Engineer: The target is bacterial 4-oxalomesaconate tautomerase: MTFDLASDLRAVPCILMRGGTSRGPFFLASDLPADIAARDRVLLAAMGSPDPRQIDGLGGAHPLTSKAGIVAPDTSGQADLAFTFAQLQPHADTVDTTPNCGNMLAAVVPFAIESGLIRPGADTTRVRVLTRNTGMLCDITVPTPGV

The starting minibinder is: GAARSLVGVNPDDADFALPLSRVGDITREEVQALNAAANELIAEAEKASANQTLSKTVEVNGKKFRVRVRVYQVVDDDGDVVVTIIPVKITQIN

Folding the sequences together gives this model.
């Protein structure tokens, strides 16, 4: 079991991703509600916001540790995967998907491998990601020998 | 160093923390054991080479869990490491 908010109370699978100085839960879009307001309520609950201590969730009581990622296959034909970055705040009930986060974008490919969304290449895995926040395309390369 | 972290810990911590109030039939003792194991593995992973998998079995109250971390490196077009990514997964195996 990846770290799973479904442990006894809710069934929202996620993987806690640490990258550089950033961390946050990553979700498959298919495990979240399609309705944005409902999706955002799930992200707030998962993070433990609003609560300055985030005692009921995965947040670290600071904006730098209140980040989430949402990953899906891309259906636009432009990329392999689509990524939405969500910035939360400990004290607020807001989910802000307007900014980018480079460290969390870099985590998309390791997350996709670990969640089974993609198969790793024998020596390297190179994946094109569409950032839904800004519409930008990014090629991410991860060495994967023995993965 | 080896101090365990609980939910709501200061954001300058590097520690992994499960939310105690969101763990239904998993007890505080079990959550504490899982957090300790995860933090130990993350600390080892920060010293490890790329693509290593580190895992630990935690047995507490008759339950067995696998705590698993893996080290990935994201590289630029020249092959230089841009950032290290450490996914943390916990699985009950019984």
């Amino acid at each position: 079991m990846t770290f799973d908010l479904a442990s006894d109370l809710r069934a929202v699978p996620c993987i806690l991703m640490r990258g550089g100085t950033s961390r946050g839960p990553f979700f498959l879009a298919s495990d979240l509600p399609a309705d944005i307001a409902a999706r955002d309520r799930v992200l707030l609950a998962a993070m433990g916001s609003p609560d300055p201590r985030q005692i009921d969730g995965l947040g670290g009581a600071h904006p730098l540790t209140s980040k989430a990622g949402i990953v899906a296959p891309d259906t636009s034909g432009q990329a392999d995967l689509a990524f939405t970055f969500a910035q939360l705040q400990p004290h607020a009930d807001t989910v802000d998907t307007t900014p980018n986060c480079g460290n969390m974008l870099a985590a998309v490919v390791p997350f996709a491998i670990e969640s089974g969304l993609i198969r790793p290449g024998a020596d390297t895995t190179r994946v094109r990601v569409l950032t839904r926040n800004t519409g930008m395309l990014c090629d991410i390369t991860v060495p994967t020998p023995g993965v | 160093g080896a101090a365990r972290s609980l939910v709501g810990v200061n954001p300058d911590d590097a520690d992994f923390a499960l939310p105690l109030s969101r763990v239904g039939d998993i007890t505080r003792e079990e959550v504490q054991a899982l957090n300790a194991a995860a933090n130990e593995l993350i600390a080892e992973a920060e010293k490890a080479s790329a693509n290593q998998t580190l895992s630990k079995t935690v047995e507490v109250n008759g339950k067995k869990f696998r705590v698993r971390v893996r080290v990935y490196q994201v590289v630029d077009d020249d092959g230089d490491v841009v950032v290290t990514i450490i996914p943390v997964k916990i699985t009950q195996i019984n």

How does it sit?

Analyst: The structures, like every verdict on stronger, weaker or unchanged binding, are computed rather than measured. The binder's third strand pairs backbones with the target, I86 to target R18 and V88 to target L16, while V75 in its second strand pairs with target T141. Binder Y72, V74 and I85 cover the target helix bearing A106, A107 and P110. Binder R68, R70 and K89 form salt bridges with target E114.

Engineer: What do R22H, E46Q and Q73H do together?

Analyst: The design is predicted to bind worse, so the start remains the incumbent. Helix residue E46 has a salt bridge to target R18, which neutral glutamine only grazes. Binder D77 also loses its bridge to target R126. Positions 22 and 73 make little or no contact either way, so the lost charge pairs are the likelier cause.

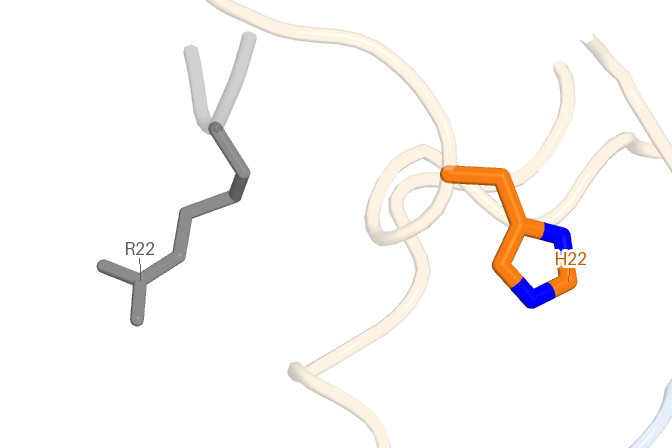
R22H, with no target residue near enough to draw, is overlaid on the new pose; close-ups show old side chains gray, new ones orange and target residues blue. The close-ups each come from a single predicted structure, whose polar contacts are dashed; the description keeps to bonds found in a majority of the models.

Engineer: And N35M, in the binder's helix?

Analyst: It is predicted to bind better and becomes the incumbent. Asparagine has no lasting contact, whereas methionine lies against target L16 and L58, and a flexible nonpolar chain plausibly suits those leucines. As the pose shifts, binder R28 reaches target I55 and D56, and binder N39 hydrogen-bonds to target R23. Binder D15 and F16 let go of target R23 and L16, respectively.

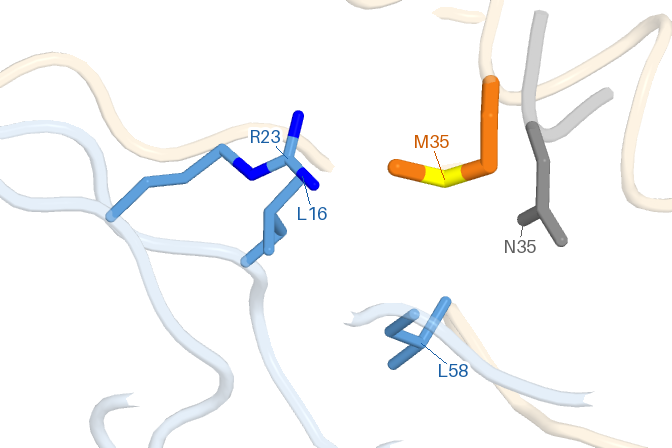
N35M is overlaid on the new pose beside target L16, R23 and L58.

Engineer: What about I85N, in the third strand?

Analyst: That design is predicted to bind far worse. Isoleucine covers target A106, A107 and P110. Asparagine gives up A106 and hydrogen-bonds to the backbone of target R18, probably poor compensation for putting an amide on a nonpolar patch. Binder M35 also loses target L58, and N39 loses target R23.

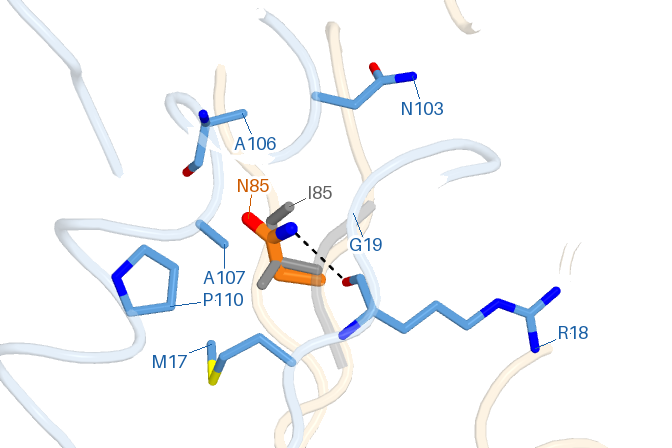
I85N is shown with target R18, A106, A107 and P110.

Engineer: Suppose we combine P11Y, L18A and P87I?

Analyst: The combination is predicted to bind far worse than the incumbent. Position 11 has no stable contact before or after, and shortening loop residue L18 removes its contact with target V12. In the third strand, I87 keeps proline's partners, target M17 and E114, and adds I15 and P110. The extra contact does not rescue the design, and no single replacement can be blamed.

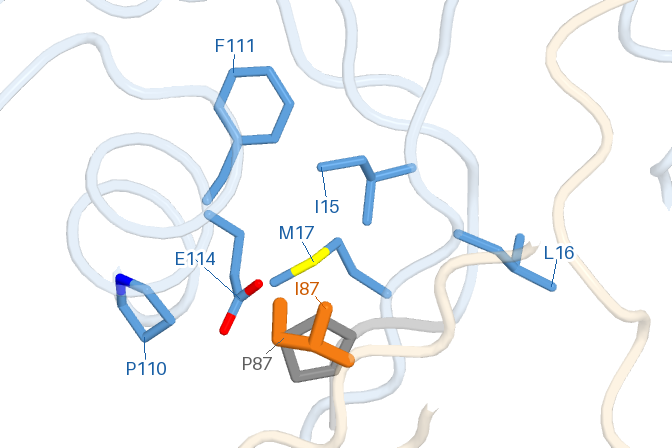
P87I is shown with target I15, M17, P110 and E114.

Engineer: How about Q32K, P87S and K89Y?

Analyst: Together they are predicted to bind far worse. Binder K89 lies against target I15 and holds E114 through a salt bridge and a hydrogen bond to its backbone; tyrosine merely leans on E114. S87 stays against target M17 and hydrogen-bonds to E114, while K32 loses glutamine's faint touch on target I55. Removing the positive charge at 89 is a plausible cause, though it is not isolated.

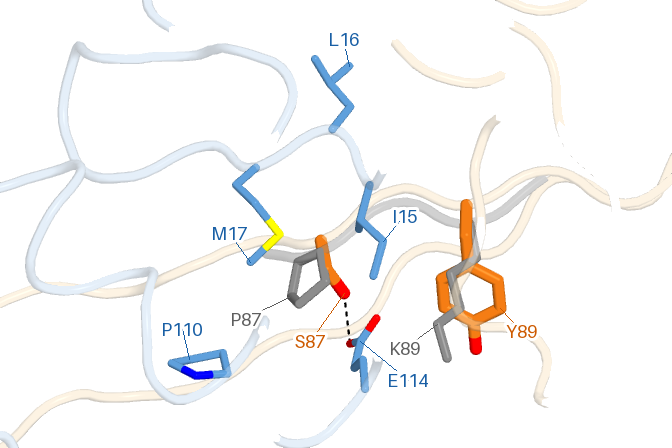
P87S and K89Y appear with target I15, M17 and E114.

Engineer: What does R28H do alone?

Analyst: The binder is predicted to bind worse. From the helix, arginine rests on target I55 and forms a salt bridge with D56. Histidine, shorter and mostly neutral, does neither, which suggests that reach and charge matter here. The contacts of binder M35 with target L58 and N39 with target R23 also disappear.

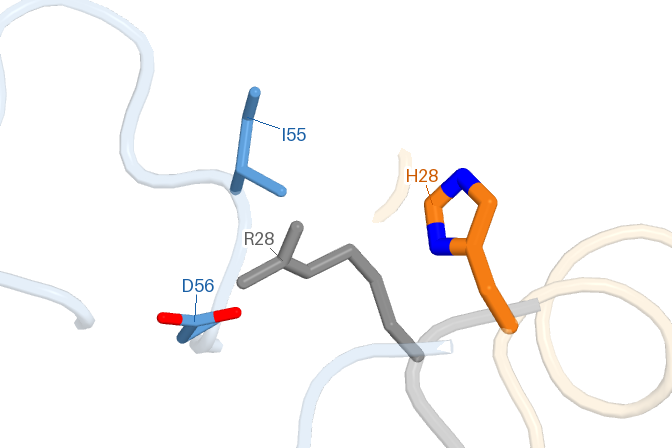
R28H is shown beside target I55 and D56.

Engineer: And A17L with R28A and R70L?

Analyst: This design is predicted to bind worse. Alanine at 28 loses target I55 and D56, as histidine does. Loop position 17 trades a slight touch on target L9 for one on V12. Leucine at 70 settles against target E114, which arginine only brushes in the incumbent. Losing R28 fits the outcome, although the other replacements may contribute.

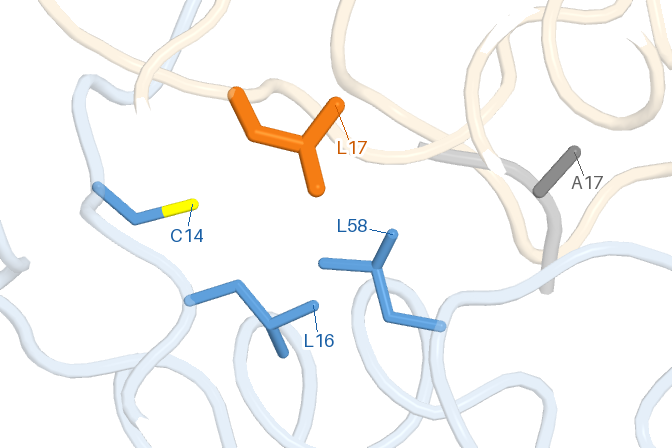
A17L is overlaid on the new pose near target C14, L16 and L58.

Engineer: What happens with R70H, I85K and K89M?

Analyst: The design is predicted to bind far worse, and no reliable pose emerges, so its contacts are unknown. Going by the incumbent, it puts a charge where I85 meets the nonpolar face of the target helix and removes positive charges near target E114. Either could be costly.

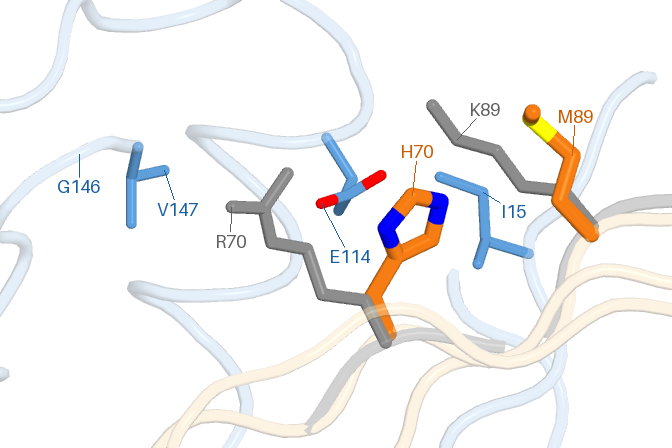
K89M and R70H are placed on the earlier design's pose, with target I15, E114 and V147.

Engineer: What about P87R by itself?

Analyst: With arginine there, the design is predicted to bind worse. It gains a salt bridge to target E114 but loses proline's contact with target M17, and the binder adopts a different pose. Proline's compact ring may fit this spot or shape the strand in a way the other side chains tried cannot.

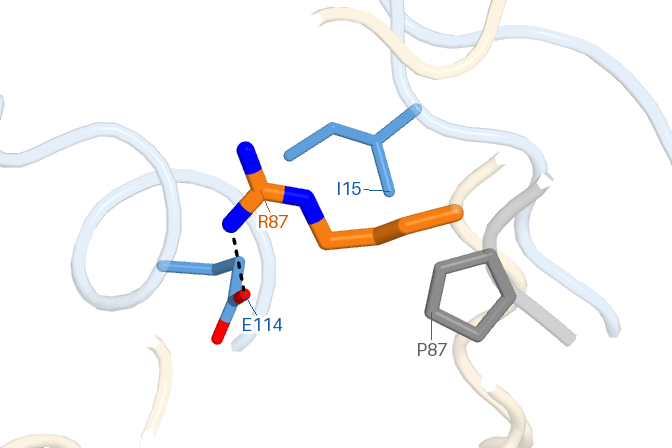
P87R is overlaid on the new pose with target I15 and E114.

Engineer: How do G8A, D15R and R70E fare?

Analyst: They give a design predicted to bind far worse, without a trustworthy pose. In the incumbent, loop positions 8 and 15 have no persistent contact, and R70 skims target E114 and V147. Glutamate at 70 might repel E114, but there are no new contacts to confirm that.

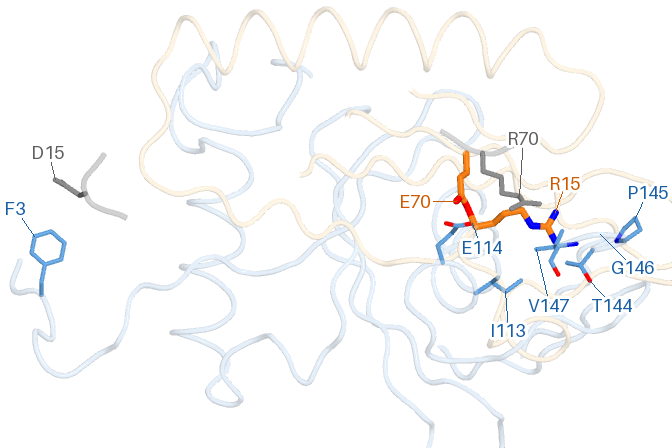
D15R and R70E are placed on the earlier design's pose, with target F3, E114 and V147.

Engineer: And the loop replacement L20V?

Analyst: It is predicted to bind about as well as the incumbent, which stays. Leucine has no regular partner, while valine meets target A11 in a shifted pose. That small nonpolar contact apparently adds little.

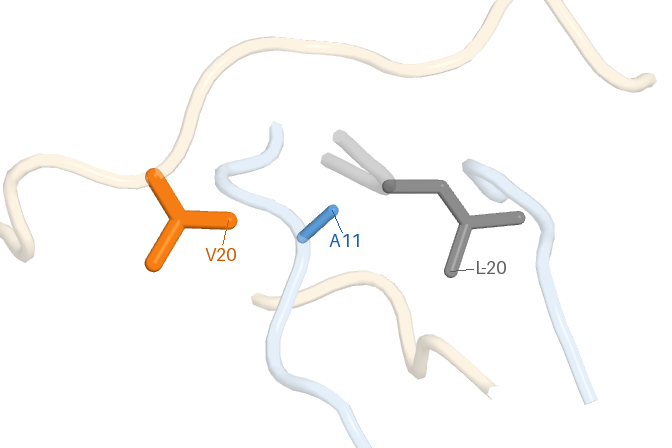
L20V is overlaid on the new pose beside target A11.

Engineer: What comes of R4Q, I42T and V75R?

Analyst: The result is predicted to bind far worse. Binder V75 pairs backbones with target T141 and sits against T141 and P143; arginine loses the pairing and hardly reaches either. Nearby, V74 loses target I140 and D77 loses target R126. Position 42 still contacts target R18, and position 4 remains marginal. Valine favors strands, so a loosened strand edge is a reasonable reading, though V75R is not tested alone.

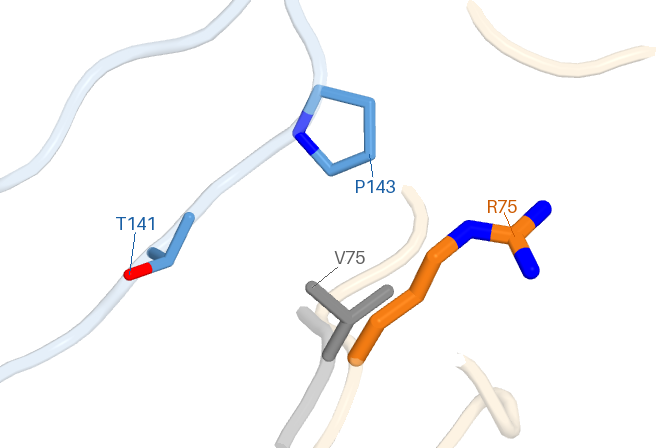
V75R is shown with target T141 and P143.

Engineer: What if the replacement is I85P?

Analyst: That binder is predicted to bind worse. Proline retains target A107 and P110 but leaves A106 to binder V83, and binder Y72 loses target V142. The ring is nonpolar but probably fills the site less well than isoleucine.

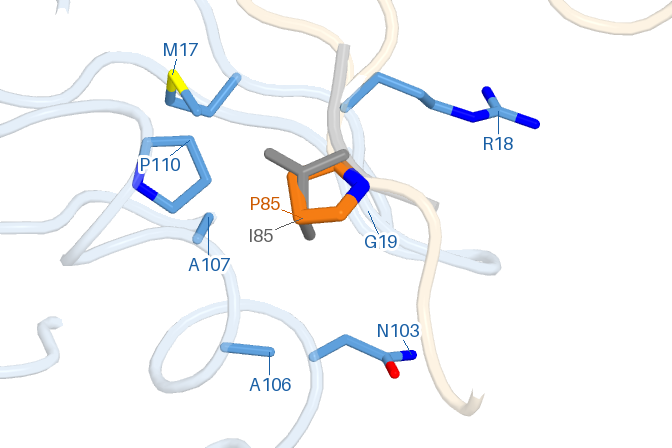
I85P is shown with target A106, A107 and P110.

Engineer: And I85L?

Analyst: It is predicted to bind far worse, although leucine touches the same target A106, A107 and P110. The pose shifts, separating binder M35 from target L58 and N39 from target R23, as with asparagine. The local contacts do not explain why leucine fares worse than proline. Taken together, the variants suggest that isoleucine's exact shape matters beyond its nonpolar character.

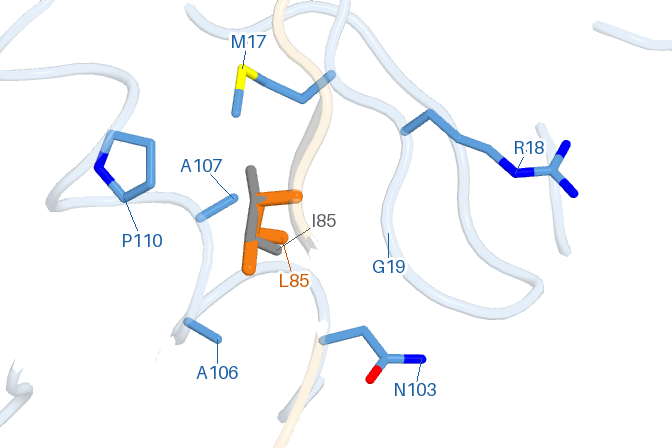
I85L appears with target A106, A107 and P110.

Engineer: What about L6K, D13I and T27V?

Analyst: This design is predicted to bind better and becomes the incumbent, with all three carried forward alongside M35. Loop position 6 exchanges a glancing contact with target C14 for one with A11, while positions 13 and 27 have no firm contact before or after. Binder F16 gains target C14 as the pose shifts. The effect may be indirect, and the contacts do not identify which replacement helps.

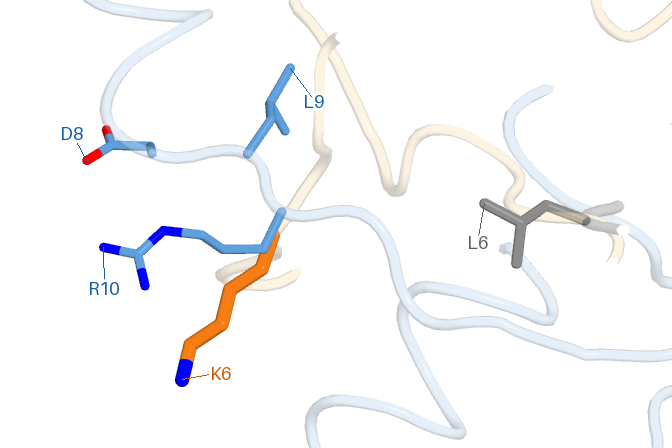
L6K is overlaid on the new pose near target D8, L9 and R10.

Engineer: How do N10I, Q73N and V83W compare with that?

Analyst: The design carrying them is predicted to bind worse. Third-strand V83 rests on target G19, whereas tryptophan reaches G102, N103 and A106. Positions 10 and 73 still make little or no contact. Binder F16 loses target C14 and L58, and N39 loses target R23, so the bulky ring may gain its contacts by displacing others.

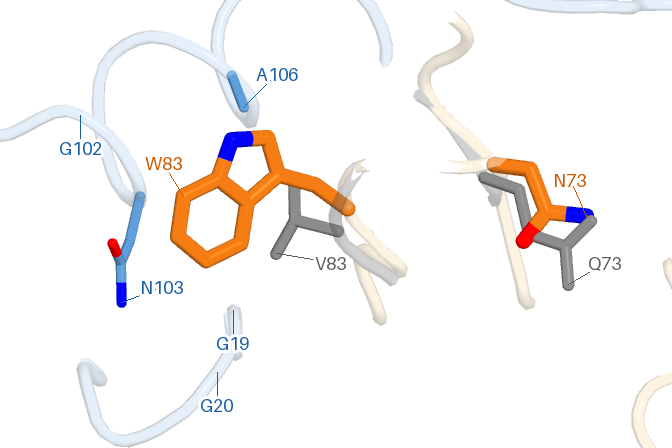
V83W and Q73N are shown with target G19, G102, N103 and A106.

Engineer: And V23L?

Analyst: Predicted binding is essentially unchanged, and the incumbent stays. Neither side chain at this loop position holds on to the target, so the extra carbon seems to matter little.

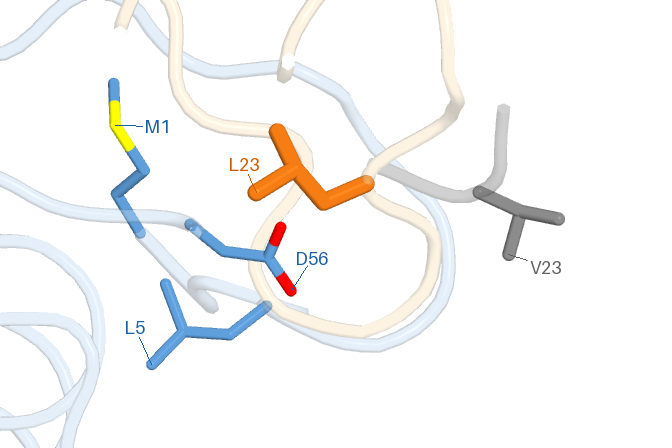
V23L is shown near target M1, L5 and D56.

Engineer: What does K6P do?

Analyst: It is predicted to bind much like the incumbent and is not kept. Lysine only grazes target A11, and proline has no consistent contact. This suggests that the earlier gain does not depend on lysine's charge.

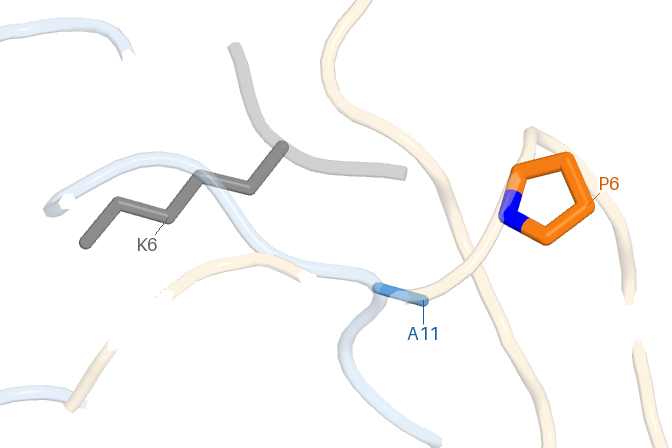
K6P is overlaid on the new pose beside target A11.

Engineer: Which design is best overall, and what does this target want?

Analyst: The best carries L6K, D13I, T27V and N35M: GAARSKVGVNPDIADFALPLSRVGDIVREEVQALMAAANELIAEAEKASANQTLSKTVEVNGKKFRVRVRVYQVVDDDGDVVVTIIPVKITQIN

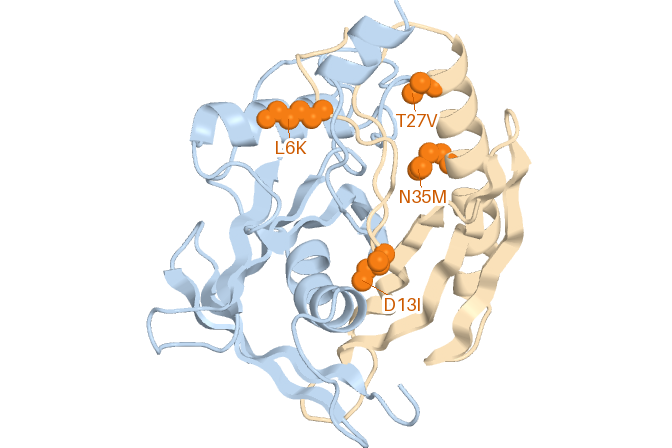
The final complex shows the target in pale blue and the binder in pale orange, with side chains changed from the start as orange spheres.

Analyst: It is predicted to bind far better than the start, with a confidently modelled interface. The predictions favor keeping the backbone pairing of binder V75, I86 and V88 with target T141, R18 and L16. On the target's helix they favor isoleucine at binder position 85, with aromatic Y72 and nonpolar V74 alongside. They also favor compact P87 against target M17 and methionine at 35 against target L16 and L58.

Around that core, the favored designs match charges: binder R28 with target D56, R68 and K89 with target E114, E46 with target R18, and D77 with target R126. The predictions argue against shortening R28, putting arginine at 87, or replacing I85, even with leucine. Less certainly, since these changes come in groups, they disfavor bulk at 75 or 83, an acid at 70, and removing the charge at 46 or 89.